Engineer: How does a small protein grip a surface that mixes clustered arginines with exposed aromatic rings and loop backbone? The target is a hemerythrin HHE cation binding domain protein from Thioalkalivibrio.

Target sequence: MIIKDNQINPYHTSTMKSFFKPPAPGFDDPLGMLHACHERILERLETLERLPEHLSRRGADPDARHAAERILNYFDRAAPHHHADEDTDLFPLLLGCRDRAEWDTRLPLWLEQLSAEHPGLERGWATLRPRLEAVIRGDNDAMPRAVEWIASTRRHLDLEEEHVLPLARRLLNADELRSLGRAMASRRDVALSHG

Starting minibinder, 92 residues: MSRKFASVEDMYEYLYSLVLNNKDVDEVFEEILRRAIKFQDTPDLNGVFKILGEAVIKHKGNISPEMLKKIKKILNQMDGDFPAVEYVRELL

Co-folded model of the target and the binder:
């Protein structure tokens, strides 16, 4: 008896969709992607808060260097995309929704505040960044002074998570969500299919 | 210059085709890692890490020390962000 089923290529198109079915949001769920970015930021902030005590107790050991590298990589590479996704794509789409039933008259003020905060958060990161690089190099005296930046970043994300993202879920229609997903993908040099 | 794809699924098919068909081990890993580095802020990268795992399985024992160092660096940078990162780490 010849058994041919054990030669099925798992990467055939039908099997490919099953294999790559995302366990997490992708460009087809752009608001979910923004939320996932916030969760990654918050995890790094929590790690950053613990780093000074770890350095005091154990120095720039492998665990400290690993933590610093994860923080540095994320804020260097991902955070600028995140702010641009919001400033360039999400916020303008939301402002176009002013005639819809779910409109909140406070939304323009919230968006103005958030956009105005982005450059300051980026400058705060630029100030912190060299200290994390020093930790990666093994410098035990590189104490990150991040208390105010962490607090500012948390307040920024709280406003986005408590008010802006829930409103976006109610205000944006399917075509606008697809447009947002395409803009986010294009920013990262990924084109999306129609559907 | 990075190739643009019509969809994330087309990117996965391209990368998996490299794993299946390209005999140059370093070229396969360099292309997969280039995608992981460039697009590291998207949840769809879990699929890229699954494909990286398949490449590790296929070429086990034939991965240069220099390439292993590159792979481990990328995994460390994204630790905790994708379930497939831990999957690949355990294969190494």
């Amino acid at each position: 008896m010849i058994i041919k089923d054990n030669q099925i290529n798992p990467y055939h198109t039908s099997t490919m969709k099953s294999f790559f079915k995302p366990p997490a949001p992708g460009f087809d769920d752009p608001l979910g992607m923004l939320h996932a970015c916030h969760e990654r930021i918050l995890e790094r902030l929590e790690t950053l808060e613990r780093l000074p005590e770890h350095l005091s107790r154990r120095g720039a050991d492998p665990d400290a260097r690993h933590a610093a590298e994860r923080i540095l990589n994320y804020f260097d590479r991902a955070a600028p995309h995140h702010h641009a996704d919001e400033d360039t794509d999400l916020f303008p789409l939301l402002l176009g929704c002013r005639d819809r039933a779910e409109w909140d008259t406070r939304l323009p003020l919230w968006l103005e505040q958030l956009s105005a905060e982005h450059p300051g958060l980026e400058r705060g990161w630029a100030t912190l960044r060299p200290r994390l690089e020093a930790v990666i190099r093994g410098d035990n005296d590189a104490m990150p002074r991040a208390v105010e930046w962490i607090a500012s970043t948390r307040r920024h994300l709280d406003l986005e998570e408590e008010h802006v993202l829930p409103l976006a879920r109610r205000l944006l229609n399917a075509d606008e969500l697809r447009s947002l997903g395409r803009a986010m993908a294009s920013r990262r040099d990924v084109a999306l299919s129609h559907g | 210059m990075s190739r643009k794809f019509a969809s994330v699924e087309d990117m996965y098919e391209y990368l998996y085709s490299l794993v299946l068909n390209n005999k140059d081990v370093d070229e396969v890993f360099e292309e997969i890692l280039r995608r992981a580095i460039k697009f590291q802020d998207t949840p769809d990268l879990n699929g890229v890490f699954k494909i990286l795992g398949e490449a590790v399985i296929k070429h086990k024992g034939n991965i240069s020390p220099e390439m292993l160092k590159k792979i481990k660096k990328i995994l460390n940078q994204m630790d905790g962000d994708f379930p497939a990162v831990e999957y690949v780490r355990e294969l190494l």

Analyst: It has to cover nonpolar patches without burying unpaired charges. All structures and binding outcomes here are computer predictions, not measurements.

Engineer: Rate the binder edits Glu13→Val + Pro43→Asp + Asp44→Trp: do they help, hurt or do neither?

Analyst: They hurt predicted binding badly, leaving no reliable pose. Binder Pro43 originally nestles against target Ala24, Pro25, Gly26 and Met33. A carboxylate may suit that largely nonpolar patch poorly, but the other edits could share the blame.

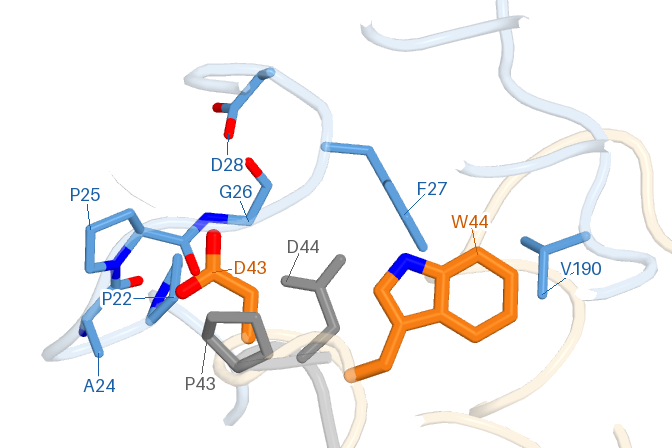
Pro43→Asp + Asp44→Trp overlaid on the earlier pose near target Pro25 and Phe27, with old side chains gray, new ones orange and target residues blue. Here and below, any dashes link polar atoms that lie close in one sampled model; only those that persist from model to model count as bonds in the text.

Engineer: Does Lys50→Glu weaken the interaction?

Analyst: Yes, the modelled interaction weakens and the pose becomes uncertain. Binder Lys50 lies against target Phe19 and hydrogen-bonds to its backbone. Glutamate probably cannot replace that donor.

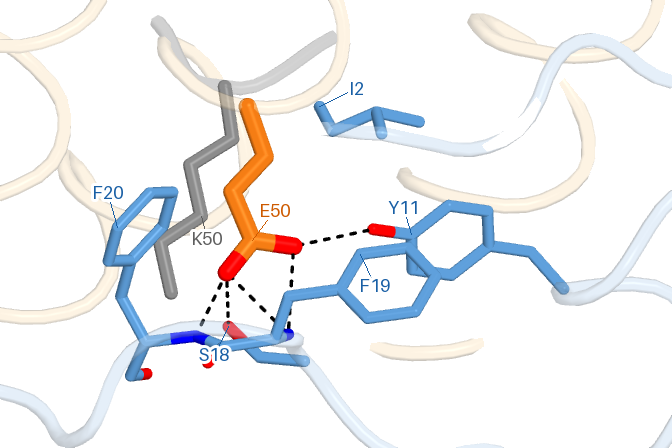
Lys50→Glu near target Phe19 and Phe20.

Engineer: Is complex formation favoured or disfavoured by Ile37→Val + Asn46→Met + Asp79→Gln?

Analyst: Disfavoured in the prediction, with no trustworthy placement. Binder Ile37 and Asn46 only graze the target, whereas Asp79 hydrogen-bonds to target His66 and, through its backbone, Arg70. Disturbing those bonds is a plausible cause.

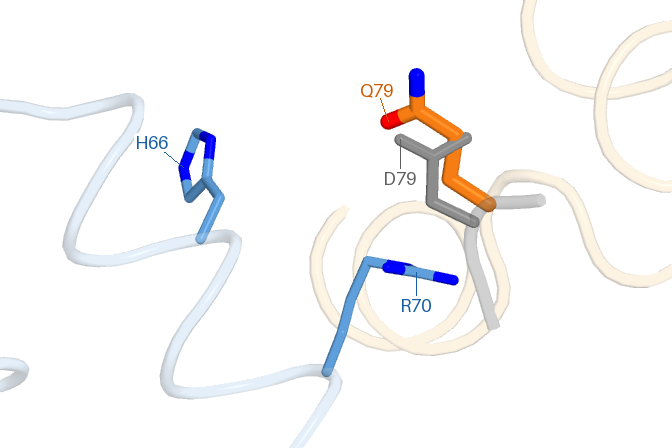
Asp79→Gln near target His66 and Arg70.

Engineer: Would Phe5→Tyr + Asp41→Tyr disrupt binding?

Analyst: Yes, predicted binding is severely disrupted, and the pose is unresolved. Binder Phe5 bonds to target Ala191 through backbone atoms that tyrosine also has. Suspicion therefore falls on replacing Asp41, which salt-bridges target Arg188 and hydrogen-bonds to His81.

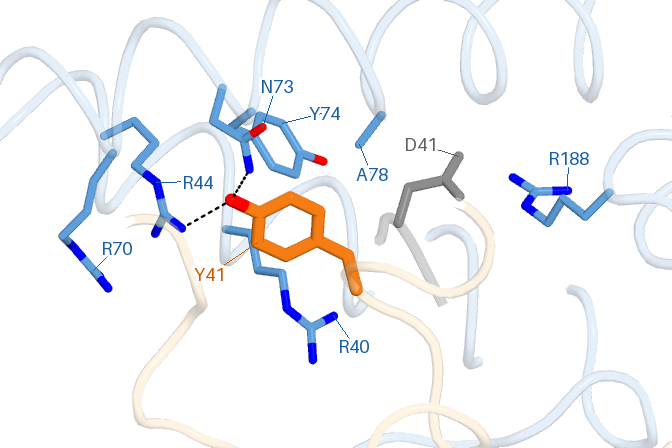
Asp41→Tyr near target Ala78 and Arg188.

Engineer: Tell me if Leu20→Gln + Asp81→Tyr compromises binding.

Analyst: Yes, computed binding suffers greatly, with no dependable pose. Binder Leu20 makes little contact, but Asp81 pairs with target Arg40 and Arg44, so losing its charge is the likelier problem.

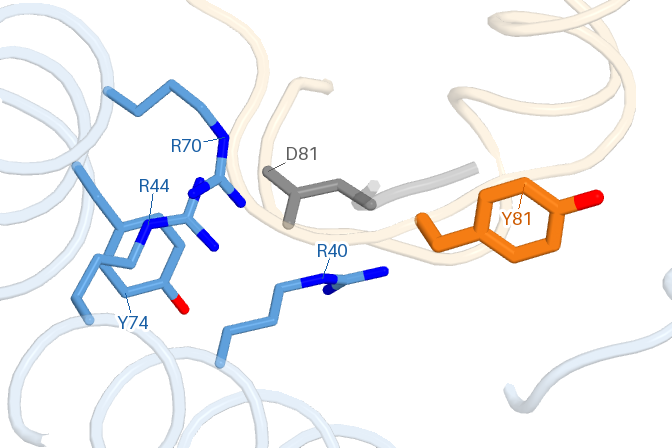
Asp81→Tyr overlaid on the earlier pose near target Arg40 and Arg44.

Engineer: Rate Ile37→Tyr: helpful, harmful or neutral?

Analyst: Helpful, by prediction, and this design replaces the start as the current lead. Isoleucine just brushes target Arg77, while tyrosine rests against it, plausibly because a broad ring suits arginine's flat guanidinium group.

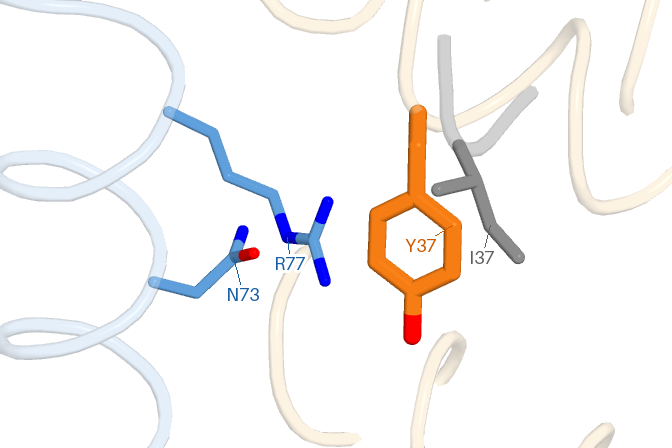
Ile37→Tyr near target Asn73 and Arg77.

Engineer: Does Asp44→His + Phe82→Glu weaken the interaction?

Analyst: No, the predicted interaction tightens greatly, and both edits join the current lead. Binder His44 settles against target Pro22, Gly26 and Phe27, a loop that aspartate hardly reaches. Glu82 turns packing against target Arg40 into a salt bridge. Binder Gln40 also gains a backbone hydrogen bond to that arginine, while Asp41 releases target His81. Either edit, or both, could drive the gain.

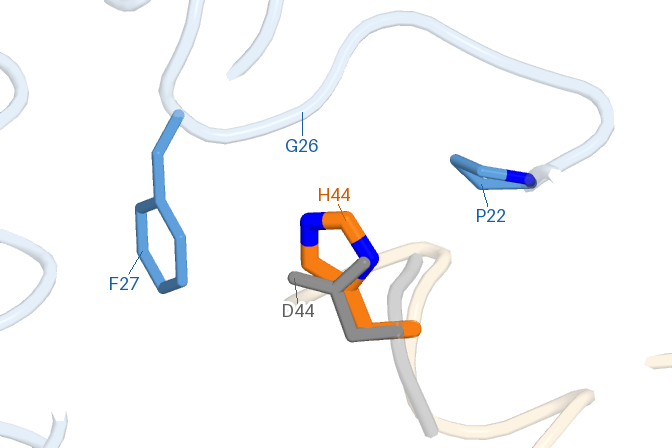
Asp44→His near target Pro22, Gly26 and Phe27.

Engineer: Does Lys38→Arg favour or disfavour complex formation?

Analyst: Neither; predicted formation is essentially unaffected, so the lysine stays. Both cations lie against target Arg188 and salt-bridge Asp189.

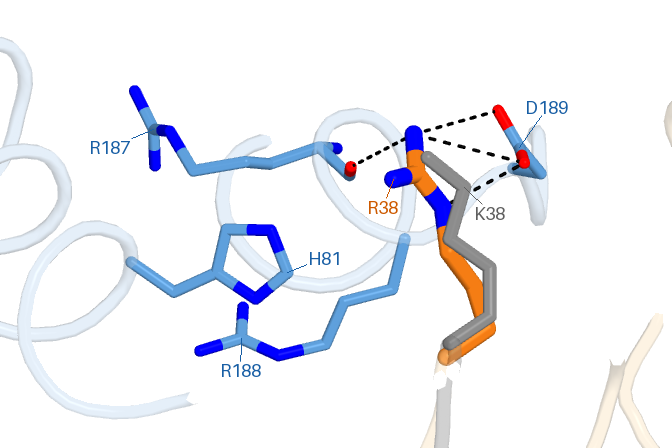
Lys38→Arg near target Arg188 and Asp189.

Engineer: Would Arg3→Lys + Tyr37→Gln + Asp41→Lys disrupt binding?

Analyst: Yes, modelled binding drops sharply, without a credible pose. Binder Lys41 puts positive charge where aspartate pairs with target Arg188, and Gln37 removes the ring against target Arg77. Both may contribute; binder Arg3 is marginal to the interface.

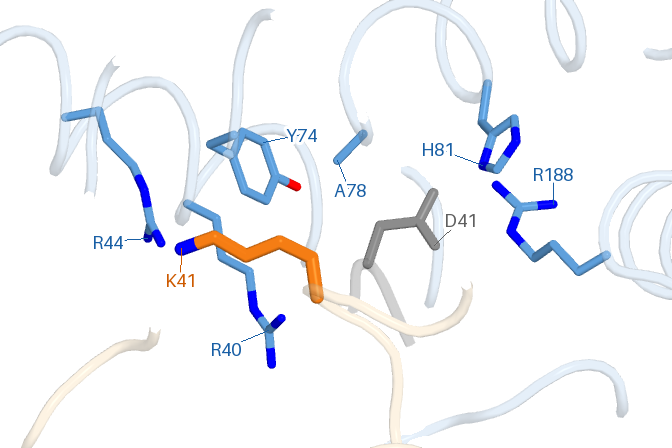
Asp41→Lys overlaid on the earlier pose near target Ala78, His81 and Arg188.

Engineer: Tell me if Arg35→Leu + Glu54→Met compromises binding.

Analyst: Yes, expected binding falls below the current lead's. Binder Leu35 gives up a salt bridge to target Asp189, and Met54 merely skims target Phe20. Binder Phe5 also loses its backbone bonds to target Asp189 and Ala191, suggesting a looser hold on that loop.

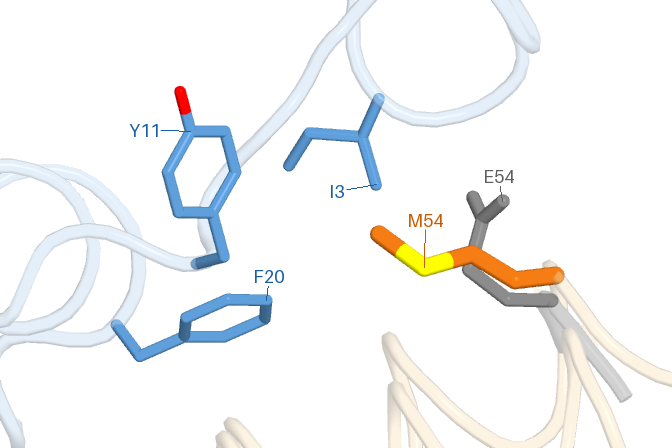
Glu54→Met near target Tyr11 and Phe20.

Engineer: How do you rate Ser7→Leu + Phe39→Trp?

Analyst: It hurts predicted binding. Binder Trp39 trades packing against target Arg188 for a hydrogen bond to its backbone, while Leu7 adds little. Binder Phe5 again loses its backbone bonds, perhaps because extra bulk displaces the target loop.

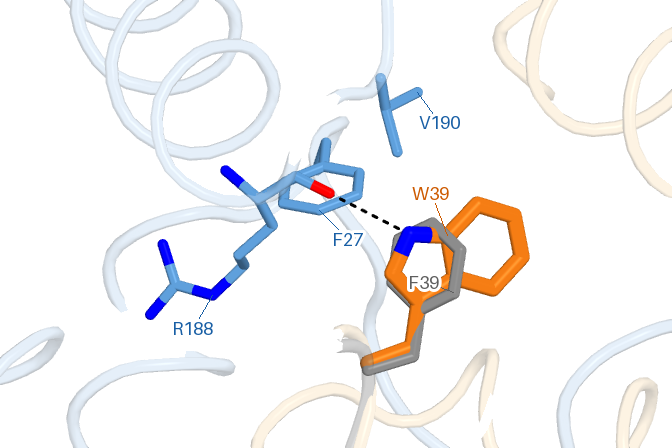
Phe39→Trp near target Phe27, Arg188 and Val190.

Engineer: Does Lys38→Leu + Asp41→Asn + Asn76→Leu weaken the interaction?

Analyst: No, the computed interaction is essentially unaffected, and the current lead stands. Salt bridges from binder positions 38 and 41 disappear, but Asn41 hydrogen-bonds to target Tyr74 and the Ala78 backbone, and Leu76 leans on target His66. These contacts may compensate, so charge at position 41 appears replaceable.

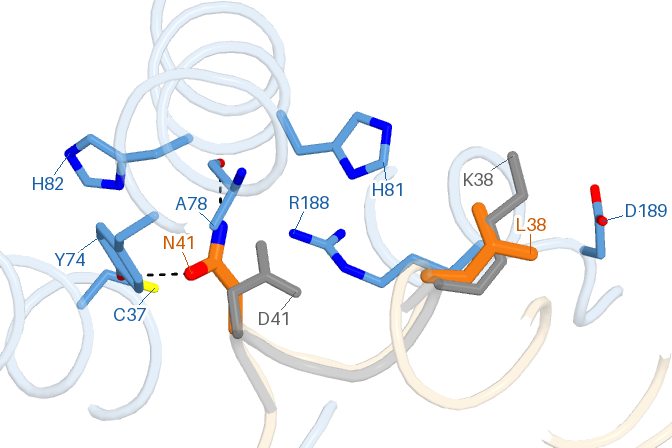
Asp41→Asn + Lys38→Leu near target Tyr74, Ala78 and Asp189.

Engineer: Is complex formation favoured or disfavoured by Leu20→Gln + Phe39→Met + Gln77→Glu?

Analyst: Favoured in the model, and all three enter the current lead. Binder Gln20 reaches target Tyr11, and Met39 moves from target Arg188 and Val190 to Phe27. Glu77 keeps contact with target Asn73, and its charge may suit the arginine-rich surroundings. No edit can be credited alone.

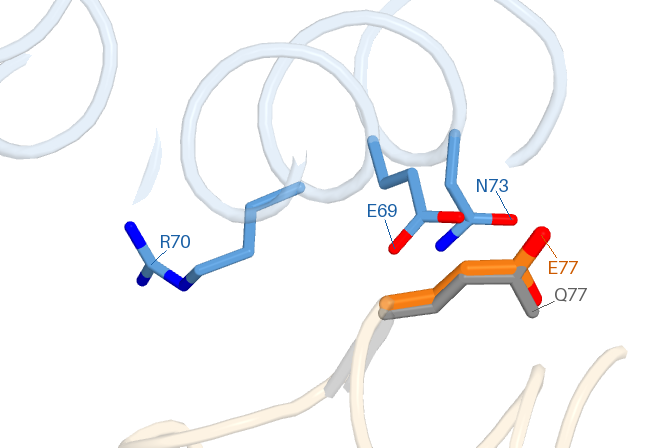
Gln77→Glu near target Glu69, Arg70 and Asn73.

Engineer: Would Tyr12→Val + His44→Asn + Asn46→Ile disrupt binding?

Analyst: Yes, predicted binding is heavily disrupted and the binder shifts. Position 12 loses target Phe20 and position 44 nearly loses target Phe27. New contact between binder Ile46 and target Phe19 apparently cannot make up for removing both rings.

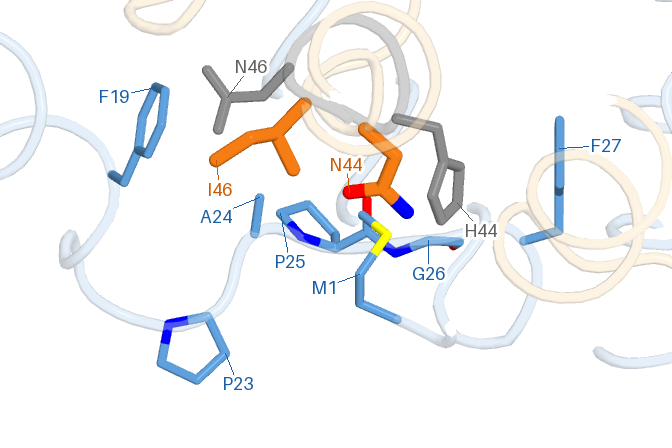
His44→Asn + Asn46→Ile near target Phe19, Gly26 and Phe27.

Engineer: Tell me if Tyr16→Lys + Tyr37→Val + Lys38→Ala compromises binding.

Analyst: Yes, modelled binding is compromised, and the pose moves. Binder position 16 lets go of target Pro10 and Tyr11, and Ala38 cannot salt-bridge target Asp189. Val37 still meets target Arg77, which gains a salt bridge to binder Glu77, but the losses seem to dominate.

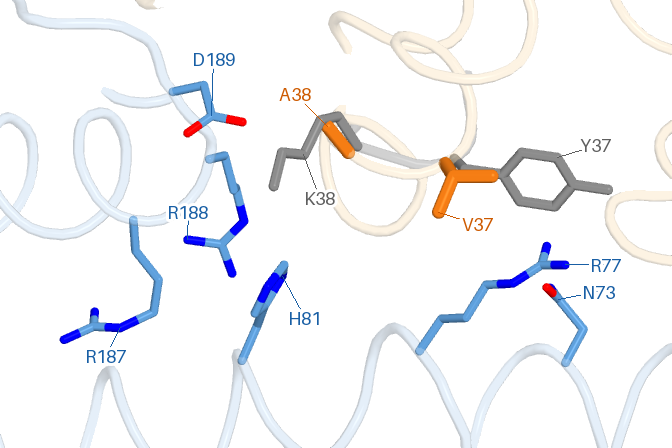
Lys38→Ala + Tyr37→Val near target Arg77, Arg188 and Asp189.

Engineer: Rate Glu90→Lys: helpful, harmful or neutral?

Analyst: Neutral in the prediction, so it is not kept. Neither side chain makes lasting contact with the target.

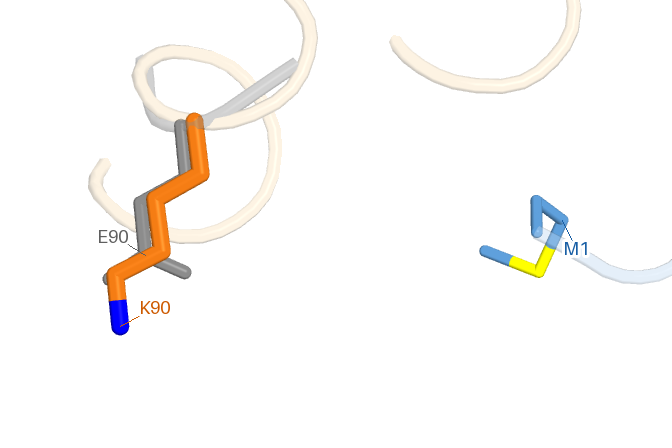
Glu90→Lys with target Met1.

Engineer: Does Tyr37→His weaken the interaction?

Analyst: No, the predicted interaction is about the same, and tyrosine stays. Histidine also rests against target Arg77, suggesting that either ring serves.

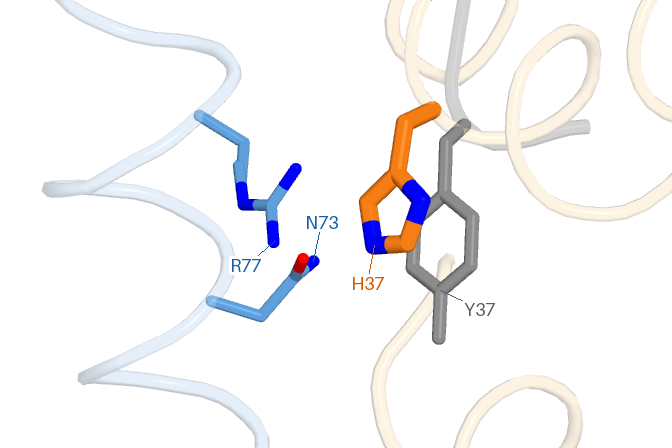
Tyr37→His near target Asn73 and Arg77.

Engineer: Which design is best overall?

Analyst: The one carrying Leu20→Gln + Ile37→Tyr + Phe39→Met + Asp44→His + Gln77→Glu + Phe82→Glu. Its predicted binding is far better than the start's, and its interface is confidently modelled.

Final sequence: MSRKFASVEDMYEYLYSLVQNNKDVDEVFEEILRRAYKMQDTPHLNGVFKILGEAVIKHKGNISPEMLKKIKKILNEMDGDEPAVEYVRELL

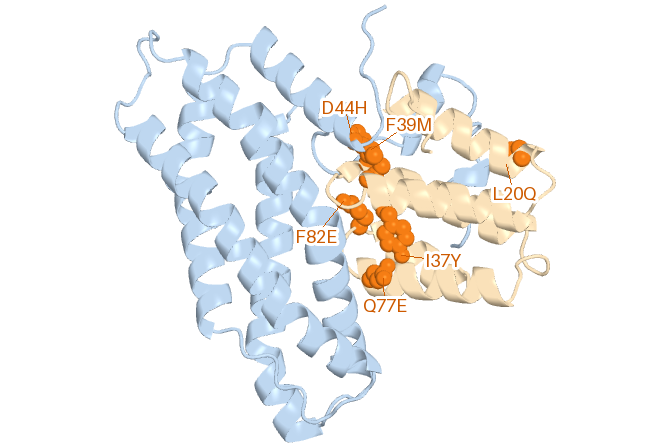
The final complex, with the target pale blue, the binder pale orange and side chains that differ from the start as orange spheres.

Engineer: What does this target want from a binder?

Analyst: The predictions favour acids facing its basic helices: binder Asp79 at target His66, Asp81 at Arg44 and Glu82 at Arg40. They favour rings elsewhere: binder Tyr12 on target Phe20, Tyr16 on Tyr11, Pro43 and His44 along the loop around target Gly26, and tyrosine or histidine at binder position 37 against target Arg77. Binder Gln20 and Met39 add packing, while Arg35, Lys38 and the Phe5 backbone hold the target's Asp189 loop. Binder position 41 seems to need a small polar side chain, aspartate or possibly asparagine.

On the binder, they argue against glutamate at 50, tyrosine or lysine at 41, removing the acids at 79 and 81, stripping interface rings, and disturbing Phe5's backbone pairing. Of those warnings, only the first rests on an isolated edit; the others are inferred from combinations.